Nanobody designs against chorismate mutase

The target is chorismate mutase from Actinomycetes.

Target sequence: MTKDHANGDPAPGTGTGAPRDGSGELRIRVPDASRITDLTAARAAIDAIDAALADLLARRTEVAGVVQRLKPVGGFAGRNPERERQIVAAMAERAPALGPDRLARIMNAVIEAGLEVAEETSRG

Starting nanobody, numbered sequentially along the chain: QVQLVESGGGLVQAGDSLRLSCAASGRTVSELIVAWFRQAPGKEREFVAAITGTGRMTYYADSVRGRFTISKDNAKNTVNLRMNSLKSEDTAIYYCAAARFFFLLFDGERGGLNYWGQGTQVTVSS

In silico complex, binder last:
């Protein structure tokens, strides 16, 4: 499908996130904040980041479902406290401005949502 | 700041049911993940069940899945554990615990990060 928009709007399904390569691999490009010079550009960058975040959350949910199918039934119903602590710590090193407390809150919600989706899917 | 008091323990026979209650004060149970742990003599404390602050997700150890049910009563600020089909291996001191996040429940007791009750004894005779 040819792109017909003069100002560079992408075709549907090709948003500002990384294109899929047809193998199911997800690749993400994230705008560099140092290149933003006006409010319109800043809002466009946030929209691109939010789209990428949604794609990553969707993929994370899929992968979490695979993990649940591969694991033996464990004592914590898909929760692993040591791994969750490691996840938060690793993310805090990458995003120090958010810090471990805010990232723990965010990741607890992400993990719970993924488990809720997995449970709903298994019930059919 | 958060105090947890367990009740409902006792001596029962195998196959019986029992209901434990955990009354919270200082903060509402809707703000915390609440869990039950147990410790049998000579064994490490082990996870039994947990319920999220919203009540939307419950988690169970494999050894109790299908027999125990955790529930939350926000009006009474309590979390309950209904234990059906009790077995002798369920004999333990049962502890109520609370924290903001799931992984904090598995740290040692730390003021302000997780909170623990003093426990209630459940004894199941064969």
């Amino acid at each position: 499908m040819t792109k017909d928009h003069a100002n560079g709007d992408p075709a549907p399904g090709t948003g500002t996130g990384a294109p899929r390569d047809g193998s199911g691999e997800l690749r993400i490009r994230v705008p560099d904040a140092s290149r933003i010079t006006d409010l319109t550009a800043a809002r466009a960058a946030i929209d691109a980041i939010d789209a990428a975040l949604a794609d990553l959350l969707a993929r994370r949910t899929e992968v979490a479902g695979v993990v649940q199918r591969l694991k033996p039934v464990g004592g914590f119903a898909g929760r692993n406290p040591e791994r969750e602590r490691q996840i938060v710590a690793a993310m805090a090193e990458r995003a120090p401005a958010l810090g471990p407390d805010r990232l723990a809150r965010i990741m607890n919600a992400v993990i719970e949502a993924g488990l809720e989706v997995a449970e709903e899917t298994s019930r059919g | 700041q958060v105090q947890l008091v367990e009740s409902g323990g006792g001596l029962v026979q195998a196959g019986d049911s029992l209901r434990l209650s955990c009354a919270a004060s200082g903060r509402t149970v809707s703000e915390l993940i609440v869990a039950w742990f147990r410790q049998a003599p000579g064994k490490e404390r082990e996870f039994v069940a947990a319920i999220t602050g919203t009540g939307r997700m419950t988690y169970y150890a494999d050894s109790v899945r299908g027999r125990f049910t955790i529930s939350k009563d926000n009006a009474k600020n309590t979390v309950n554990l209904r234990m059906n089909s009790l077995k002798s291996e369920d004999t333990a001191i049962y502890y109520c615990a609370a924290a903001r996040f799931f992984f904090l429940l598995f740290d040692g007791e730390r003021g302000g990060l997780n909170y623990w009750g003093q426990g209630t004894q459940v004894t199941v005779s064969s």

All structures and binding effects here are computed predictions, not measurements.

Design 1. The Arg56Asn, Tyr59Phe, Phe102Val variant is predicted to be a far weaker binder than the starting design. In the starting CDR2, Arg56 forms a salt bridge with target Glu116 and Tyr59 hydrogen-bonds to target Arg79. In CDR3, Phe102 rests against target Phe76, Arg79 and Pro81. The variant cannot be placed reliably on the target. It gives up a charge, a hydroxyl and an aromatic ring at once, and any of these losses could be responsible.

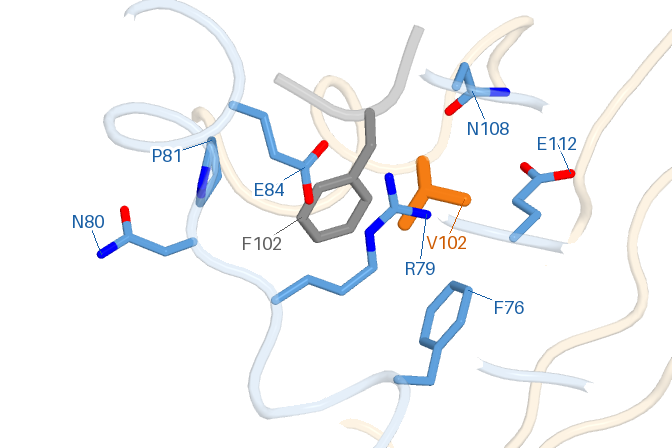
Phe102Val near target Phe76, Arg79 and Pro81, with the old side chain gray, the new one orange and target residues blue. Only one of the repeated predictions is pictured each time, with dashes for its possible hydrogen bonds; some don't hold up in repeat predictions, and the text doesn't count them.

Design 2. Flagging Ile33Tyr, Phe101Leu and Phe102Trp: predicted to be tighter than the starting design. In CDR1, Ile33 has no consistent contact, whereas Tyr33 packs against and hydrogen-bonds to target Asn108 and Glu112. In CDR3, Leu101 keeps the phenylalanine's contacts with target Ala104, Arg105 and Asn108. Trp102 hydrogen-bonds to the backbone of target Arg79, which a phenylalanine ring cannot do, and its own backbone bonds to target Asn108. The new polar contacts plausibly outweigh losses such as the bond from Tyr59 to target Arg79, though no single mutation can be credited. All three carry forward.

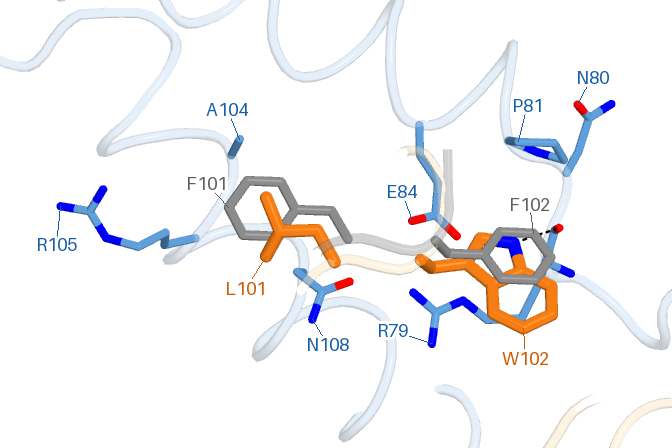
Phe102Trp and Phe101Leu beside target Arg79, Pro81, Glu84, Ala104, Arg105 and Asn108.

Design 3. If the binder is given Leu101Glu, it is expected to bind worse than the best design so far. Glu101 still touches target Arg105 and Asn108 but loses Ala104, and binder Tyr33 stops packing against target Glu112. No salt bridge appears despite the neighboring arginine, which suggests that this patch prefers nonpolar cover to an opposite charge. Leu101 stays.

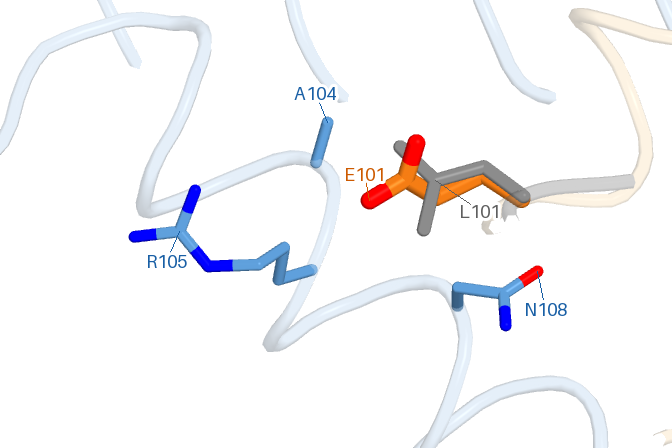
Leu101Glu beside target Ala104, Arg105 and Asn108.

Design 4. Combining Tyr33His, Leu101Phe and Phe106Met produces far looser predicted binding than the best design so far. No dependable complex emerges. Histidine is shorter than tyrosine and may miss the bonds to target Asn108 and Glu112, while methionine replaces a CDR3 ring that lies on target Pro81. Phe101 is accommodated in the starting design, making it a less obvious cause, but the effects are not separated. None is kept.

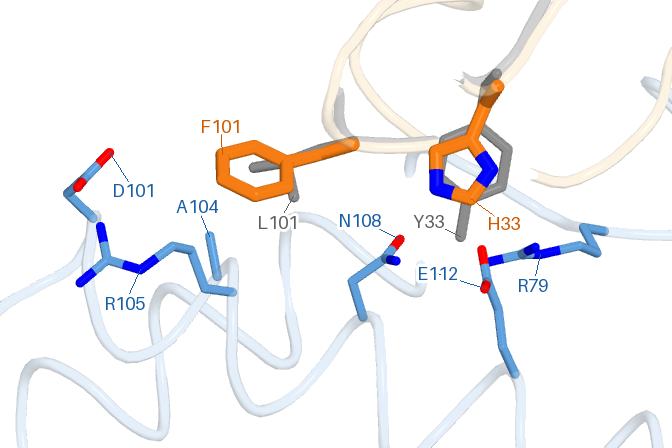
Tyr33His and Leu101Phe near target Ala104, Arg105, Asn108 and Glu112.

Design 5. Introducing Phe103Gln into the best design so far sharply decreases its predicted affinity. Phe103, in CDR3, lies against target Pro81, Arg85 and Ala104, and with glutamine the binder has no well-defined position. A polar amide is probably a poor substitute against the proline ring, the alanine methyl and the hydrocarbon part of the arginine. The mutation is dropped.

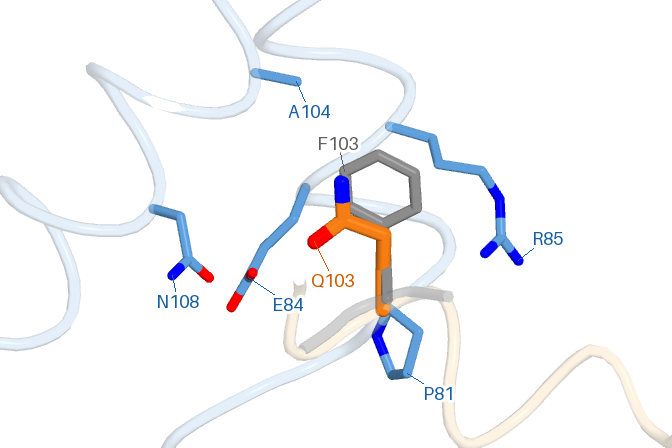
Phe103Gln among target Pro81, Glu84, Arg85 and Ala104.

Design 6. The Met57Arg, Phe103Gln, Asp107Glu variant is expected to show much weaker binding than the best design so far. Before the change, Met57 in CDR2 lies along target Leu115, Glu116 and Glu119, and Asp107 in CDR3 forms a salt bridge with target Arg85. The variant's contacts are too uncertain to read. Phe103Gln causes a large drop by itself, so this design says little about the other two mutations. All three are set aside.

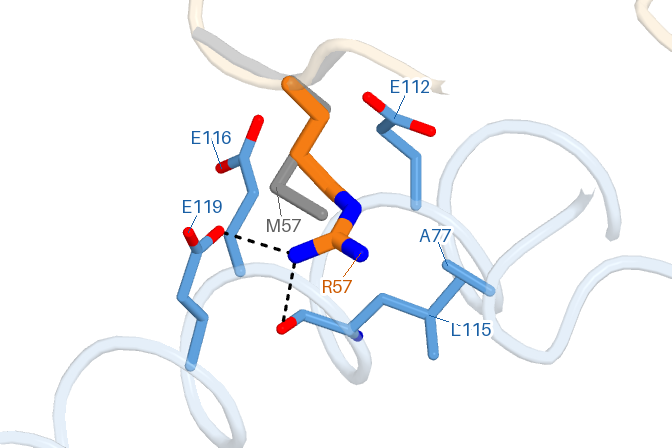
Met57Arg near target Glu112, Leu115, Glu116 and Glu119.

Design 7. The Leu101Asn, Trp102Asn, Phe106Trp variant is modelled as a far weaker binder than the best design so far. It finds no convincing fit. Two small amides replace the leucine on target Ala104, Arg105 and Asn108 and the tryptophan on target Arg79, Pro81 and Glu84, while the ring at binder position 106 grows. Lost nonpolar surface and crowding are both possible causes. Design 2 remains the base.

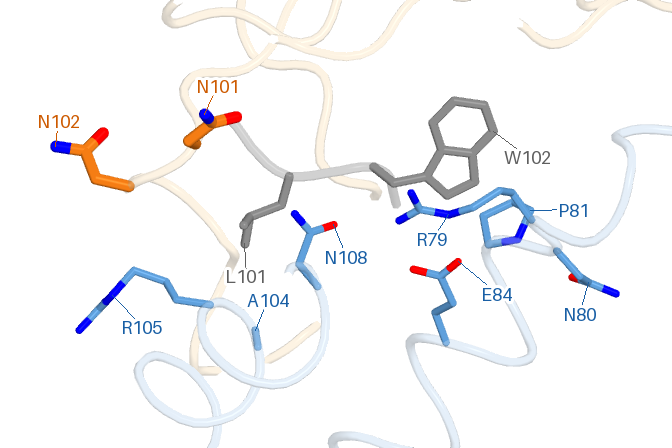
Trp102Asn and Leu101Asn, laid onto the earlier design's pose, near target Arg79, Pro81, Arg105 and Asn108.

Design 8. Flagging Phe103Leu: computed to be tighter than the best design so far. Where phenylalanine touches target Pro81, Arg85 and Ala104, leucine sits against target Glu84 and Arg85, and its backbone hydrogen-bonds to that arginine. Read alongside Phe103Gln, this suggests that the position needs nonpolar character but not a ring. The smaller side chain may let the backbone settle closer to the arginine. Leu103 carries forward.

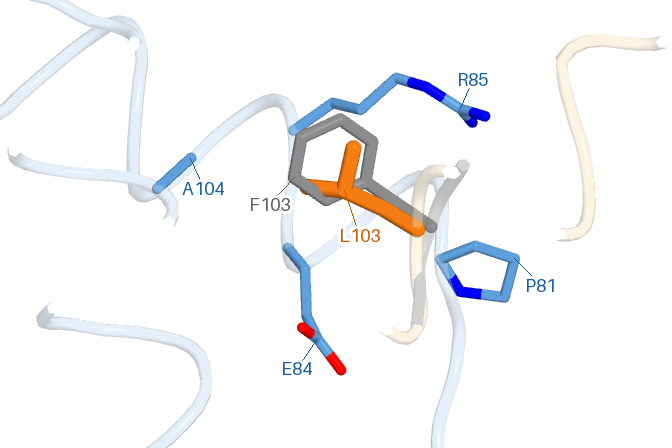
Phe103Leu among target Pro81, Glu84, Arg85 and Ala104.

Design 9. If the binder is given Thr52Arg, it is predicted to bind far worse than the best design so far. Thr52, in CDR2, rests against target Glu112. Arginine could in principle pair with that acid, yet the variant has no reliable placement. The likely difficulty is size, since a long side chain may not fit where a short one already reaches the target. Thr52 is retained.

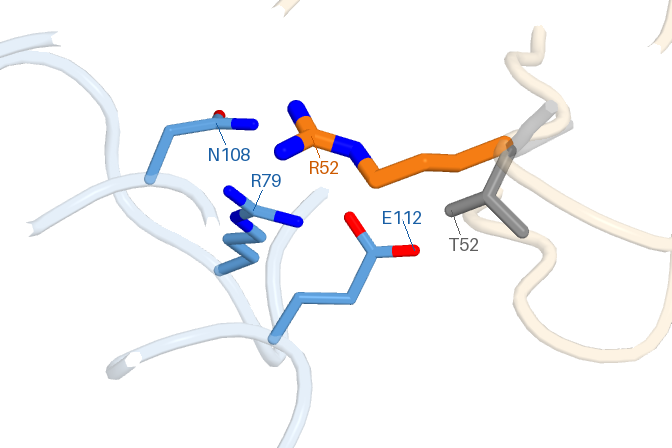
Thr52Arg, laid onto the earlier design's pose, near target Arg79, Asn108 and Glu112.

Design 10. Trp102Lys, compared with the best design so far, produces much looser modelled binding. Trp102 covers target Phe76, Arg79 and Pro81 and donates a hydrogen bond to the backbone of that arginine. With lysine, the complex is poorly defined. Lysine can also donate hydrogen bonds, but it lacks the broad ring and brings a positive charge toward an arginine, and either could explain the loss. Trp102 stays.

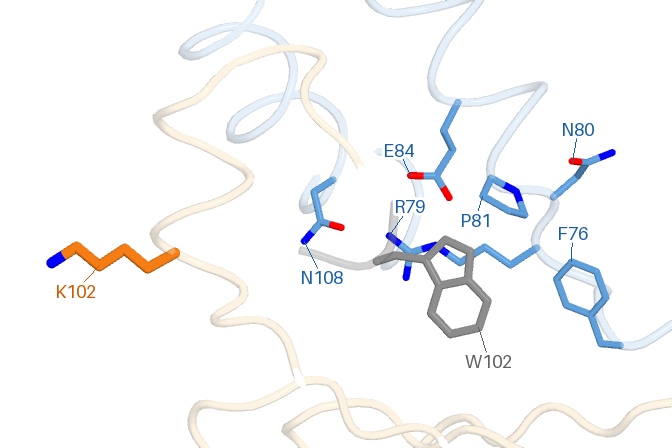
Trp102Lys, laid onto the earlier design's pose, near target Phe76, Arg79 and Pro81.

Design 11. Introducing Thr52Ser, Tyr59Leu and Leu103Glu greatly decreases predicted affinity relative to the best design so far. Beforehand, Thr52 touches target Glu112, Tyr59 meets target Gly78 and Arg79, and Leu103 meets target Glu84 and Arg85. No trustworthy structure shows what replaces these contacts. Glu103 is a reasonable suspect, as it puts an acid beside target Glu84 at a position that already disfavors glutamine, but the other mutations may contribute. The set is discarded.

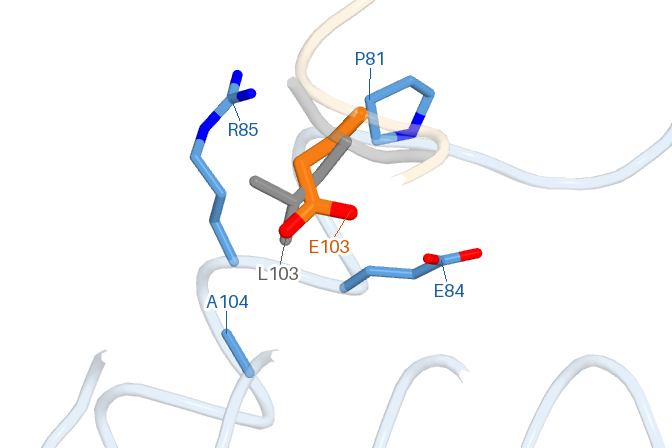
Leu103Glu among target Pro81, Glu84, Arg85 and Ala104.

Design 12. The Tyr33Phe variant is expected to show far weaker binding than the best design so far. The ring still lies against target Asn108 and Glu112, but the hydrogen bonds to both disappear. Binder Arg56 also loses its packing against target Glu116, and a new bond from the Phe106 backbone to target Arg85 does not compensate. Since only a hydroxyl is removed, its bonds appear to matter considerably. Tyr33 stays.

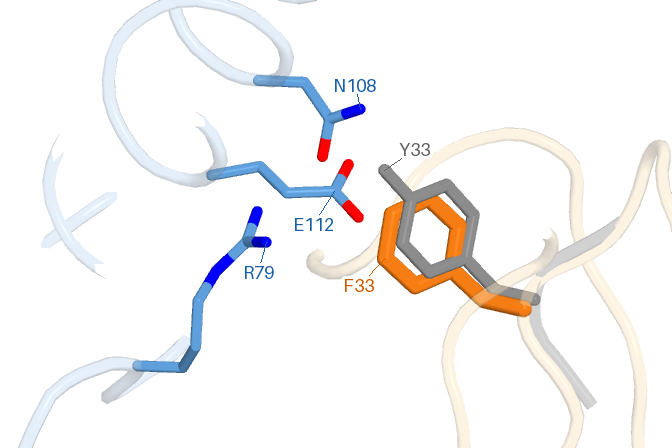
Tyr33Phe beside target Arg79, Asn108 and Glu112.

Design 13. The Tyr33His, Thr52Arg, Met57Tyr variant is predicted to be a much weaker binder than the best design so far. Its position on the target is unresolved. It removes the hydroxyl that bonds to target Asn108 and Glu112 and repeats Thr52Arg, which is costly alone. The effect of replacing the flexible methionine along target Leu115, Glu116 and Glu119 with a rigid ring therefore cannot be judged. Design 8 remains the base.

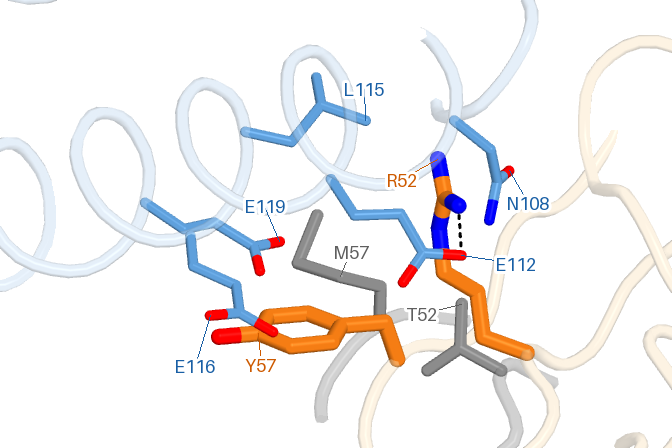
Met57Tyr and Thr52Arg near target Glu112, Leu115, Glu116 and Glu119.

Design 14. Flagging Tyr59Ser: predicted to be looser than the best design so far. Tyr59 leans on target Gly78 and Arg79, whereas Ser59 touches target Phe76 and Ala77. Binder Tyr33 and Thr52 pick up target Phe76 as framework Phe47 loses it, and Tyr33 gains a bond to target Arg79. Binder Arg56 and Met57 lose packing against target Glu116 and Glu119, respectively. Removing the large ring seems to shift the interface into a less favorable arrangement. Tyr59 stays.

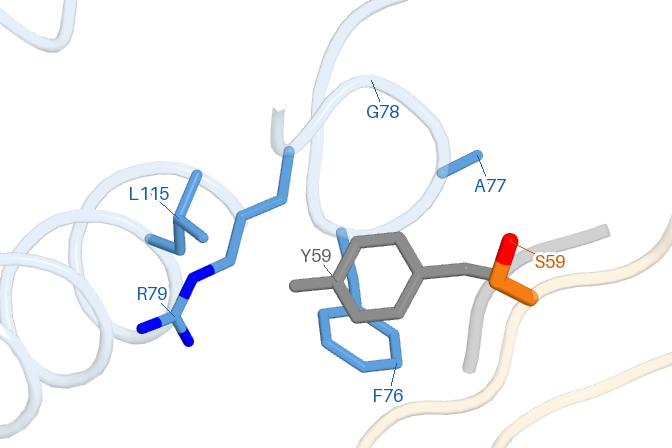
Tyr59Ser near target Phe76, Ala77, Gly78 and Arg79.

Design 15. If the binder is given Thr52Ser, Gly53Pro and Gly108Asp, it is expected to bind better than the best design so far. In CDR2, Ser52 only grazes target Glu112, where threonine packs against it, and Pro53 just reaches the same residue, where glycine has no stable contact. Binder position 108, in CDR3, makes no lasting contact before or after. These direct contacts do not explain the gain. Elsewhere, Tyr33 and Tyr59 gain hydrogen bonds to target Arg79, Tyr59 leaves target Gly78, and Met57 exchanges target Glu119 for Glu112. Replacing two glycines may stiffen the loops and position their neighbors, but individual contributions are unknown. All three carry forward.

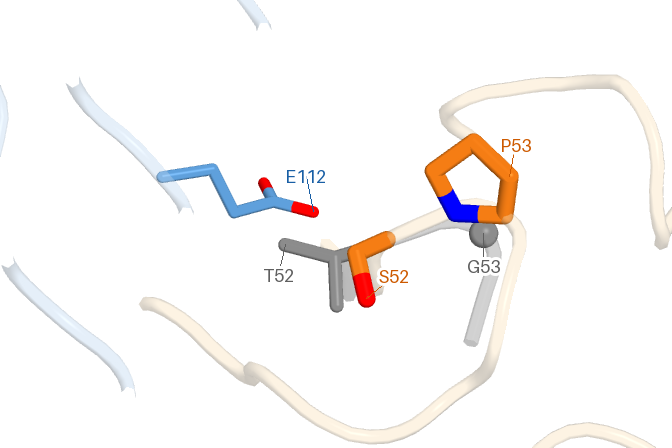
Thr52Ser and Gly53Pro beside target Glu112.

Design 16. Tyr33Phe in this updated binder produces looser predicted binding than the best design so far. The ring again stays against target Asn108 and Glu112, while hydrogen bonds to both and to target Arg79 are lost. Binder Tyr59 also loses its bond to that arginine. Ser52 gains a bond to target Glu112 and Met57 regains target Glu119, which may be why the drop is smaller than in design 12. Tyr33 is kept.

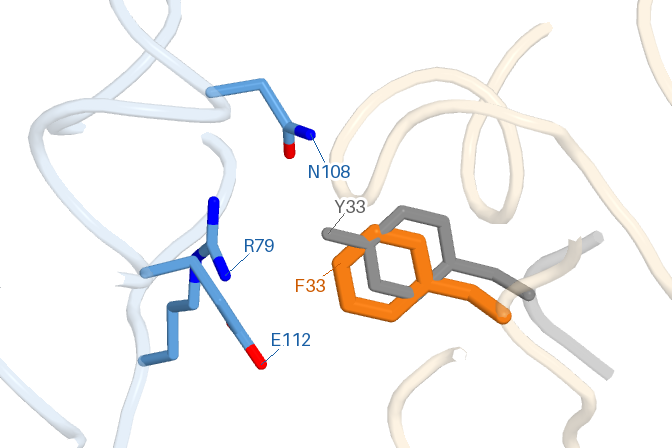
Tyr33Phe near target Arg79, Asn108 and Glu112.

The best design overall is design 15, which carries Ile33Tyr, Thr52Ser, Gly53Pro, Phe101Leu, Phe102Trp, Phe103Leu and Gly108Asp. It is predicted to bind far better than the start, with moderate confidence in the modelled interface.

Final sequence: QVQLVESGGGLVQAGDSLRLSCAASGRTVSELYVAWFRQAPGKEREFVAAISPTGRMTYYADSVRGRFTISKDNAKNTVNLRMNSLKSEDTAIYYCAAARLWLLLFDDERGGLNYWGQGTQVTVSS

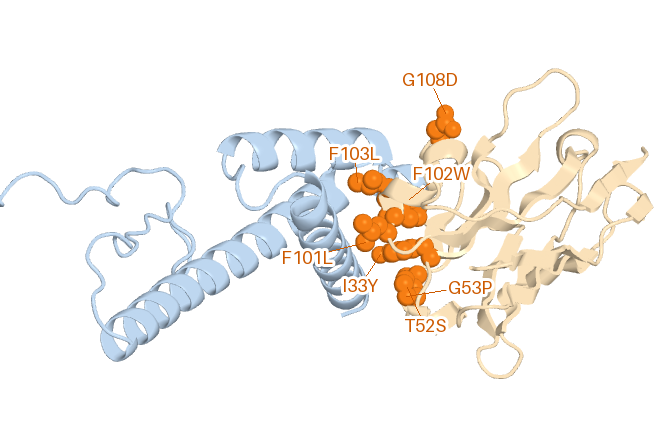
The whole final complex, with the target pale blue, the binder pale orange and side chains that differ from the start as orange spheres.

Against this target, the predictions favor nonpolar packing combined with well-placed hydrogen bonds. Single mutations give the firmest guidance. Binder position 33 favors tyrosine, whose hydroxyl reaches target Arg79, Asn108 and Glu112, and position 59 favors tyrosine over serine against target Arg79. In CDR3, the preferred residues are leucine at 101 over target Ala104, Arg105 and Asn108, tryptophan at 102 on target Arg79, and leucine at 103 against target Glu84 and Arg85.

The final model also retains contacts that are never tested alone. Binder Arg56 and Asp107 form salt bridges with target Glu116 and Arg85, respectively, and Met57 lies along target Glu112, Leu115 and Glu116. Binder Phe47 and Phe106 meet target Phe76, and framework Asp62 bonds to the backbone of target Gly75. Binder Ser52, Pro53 and Asp108 are supported only as a group.

The predictions disfavor removing the Tyr33 hydroxyl, replacing the small residue at binder position 52 with arginine, and putting polar or charged side chains at 101 to 103, even where an opposite charge on the target lies close by.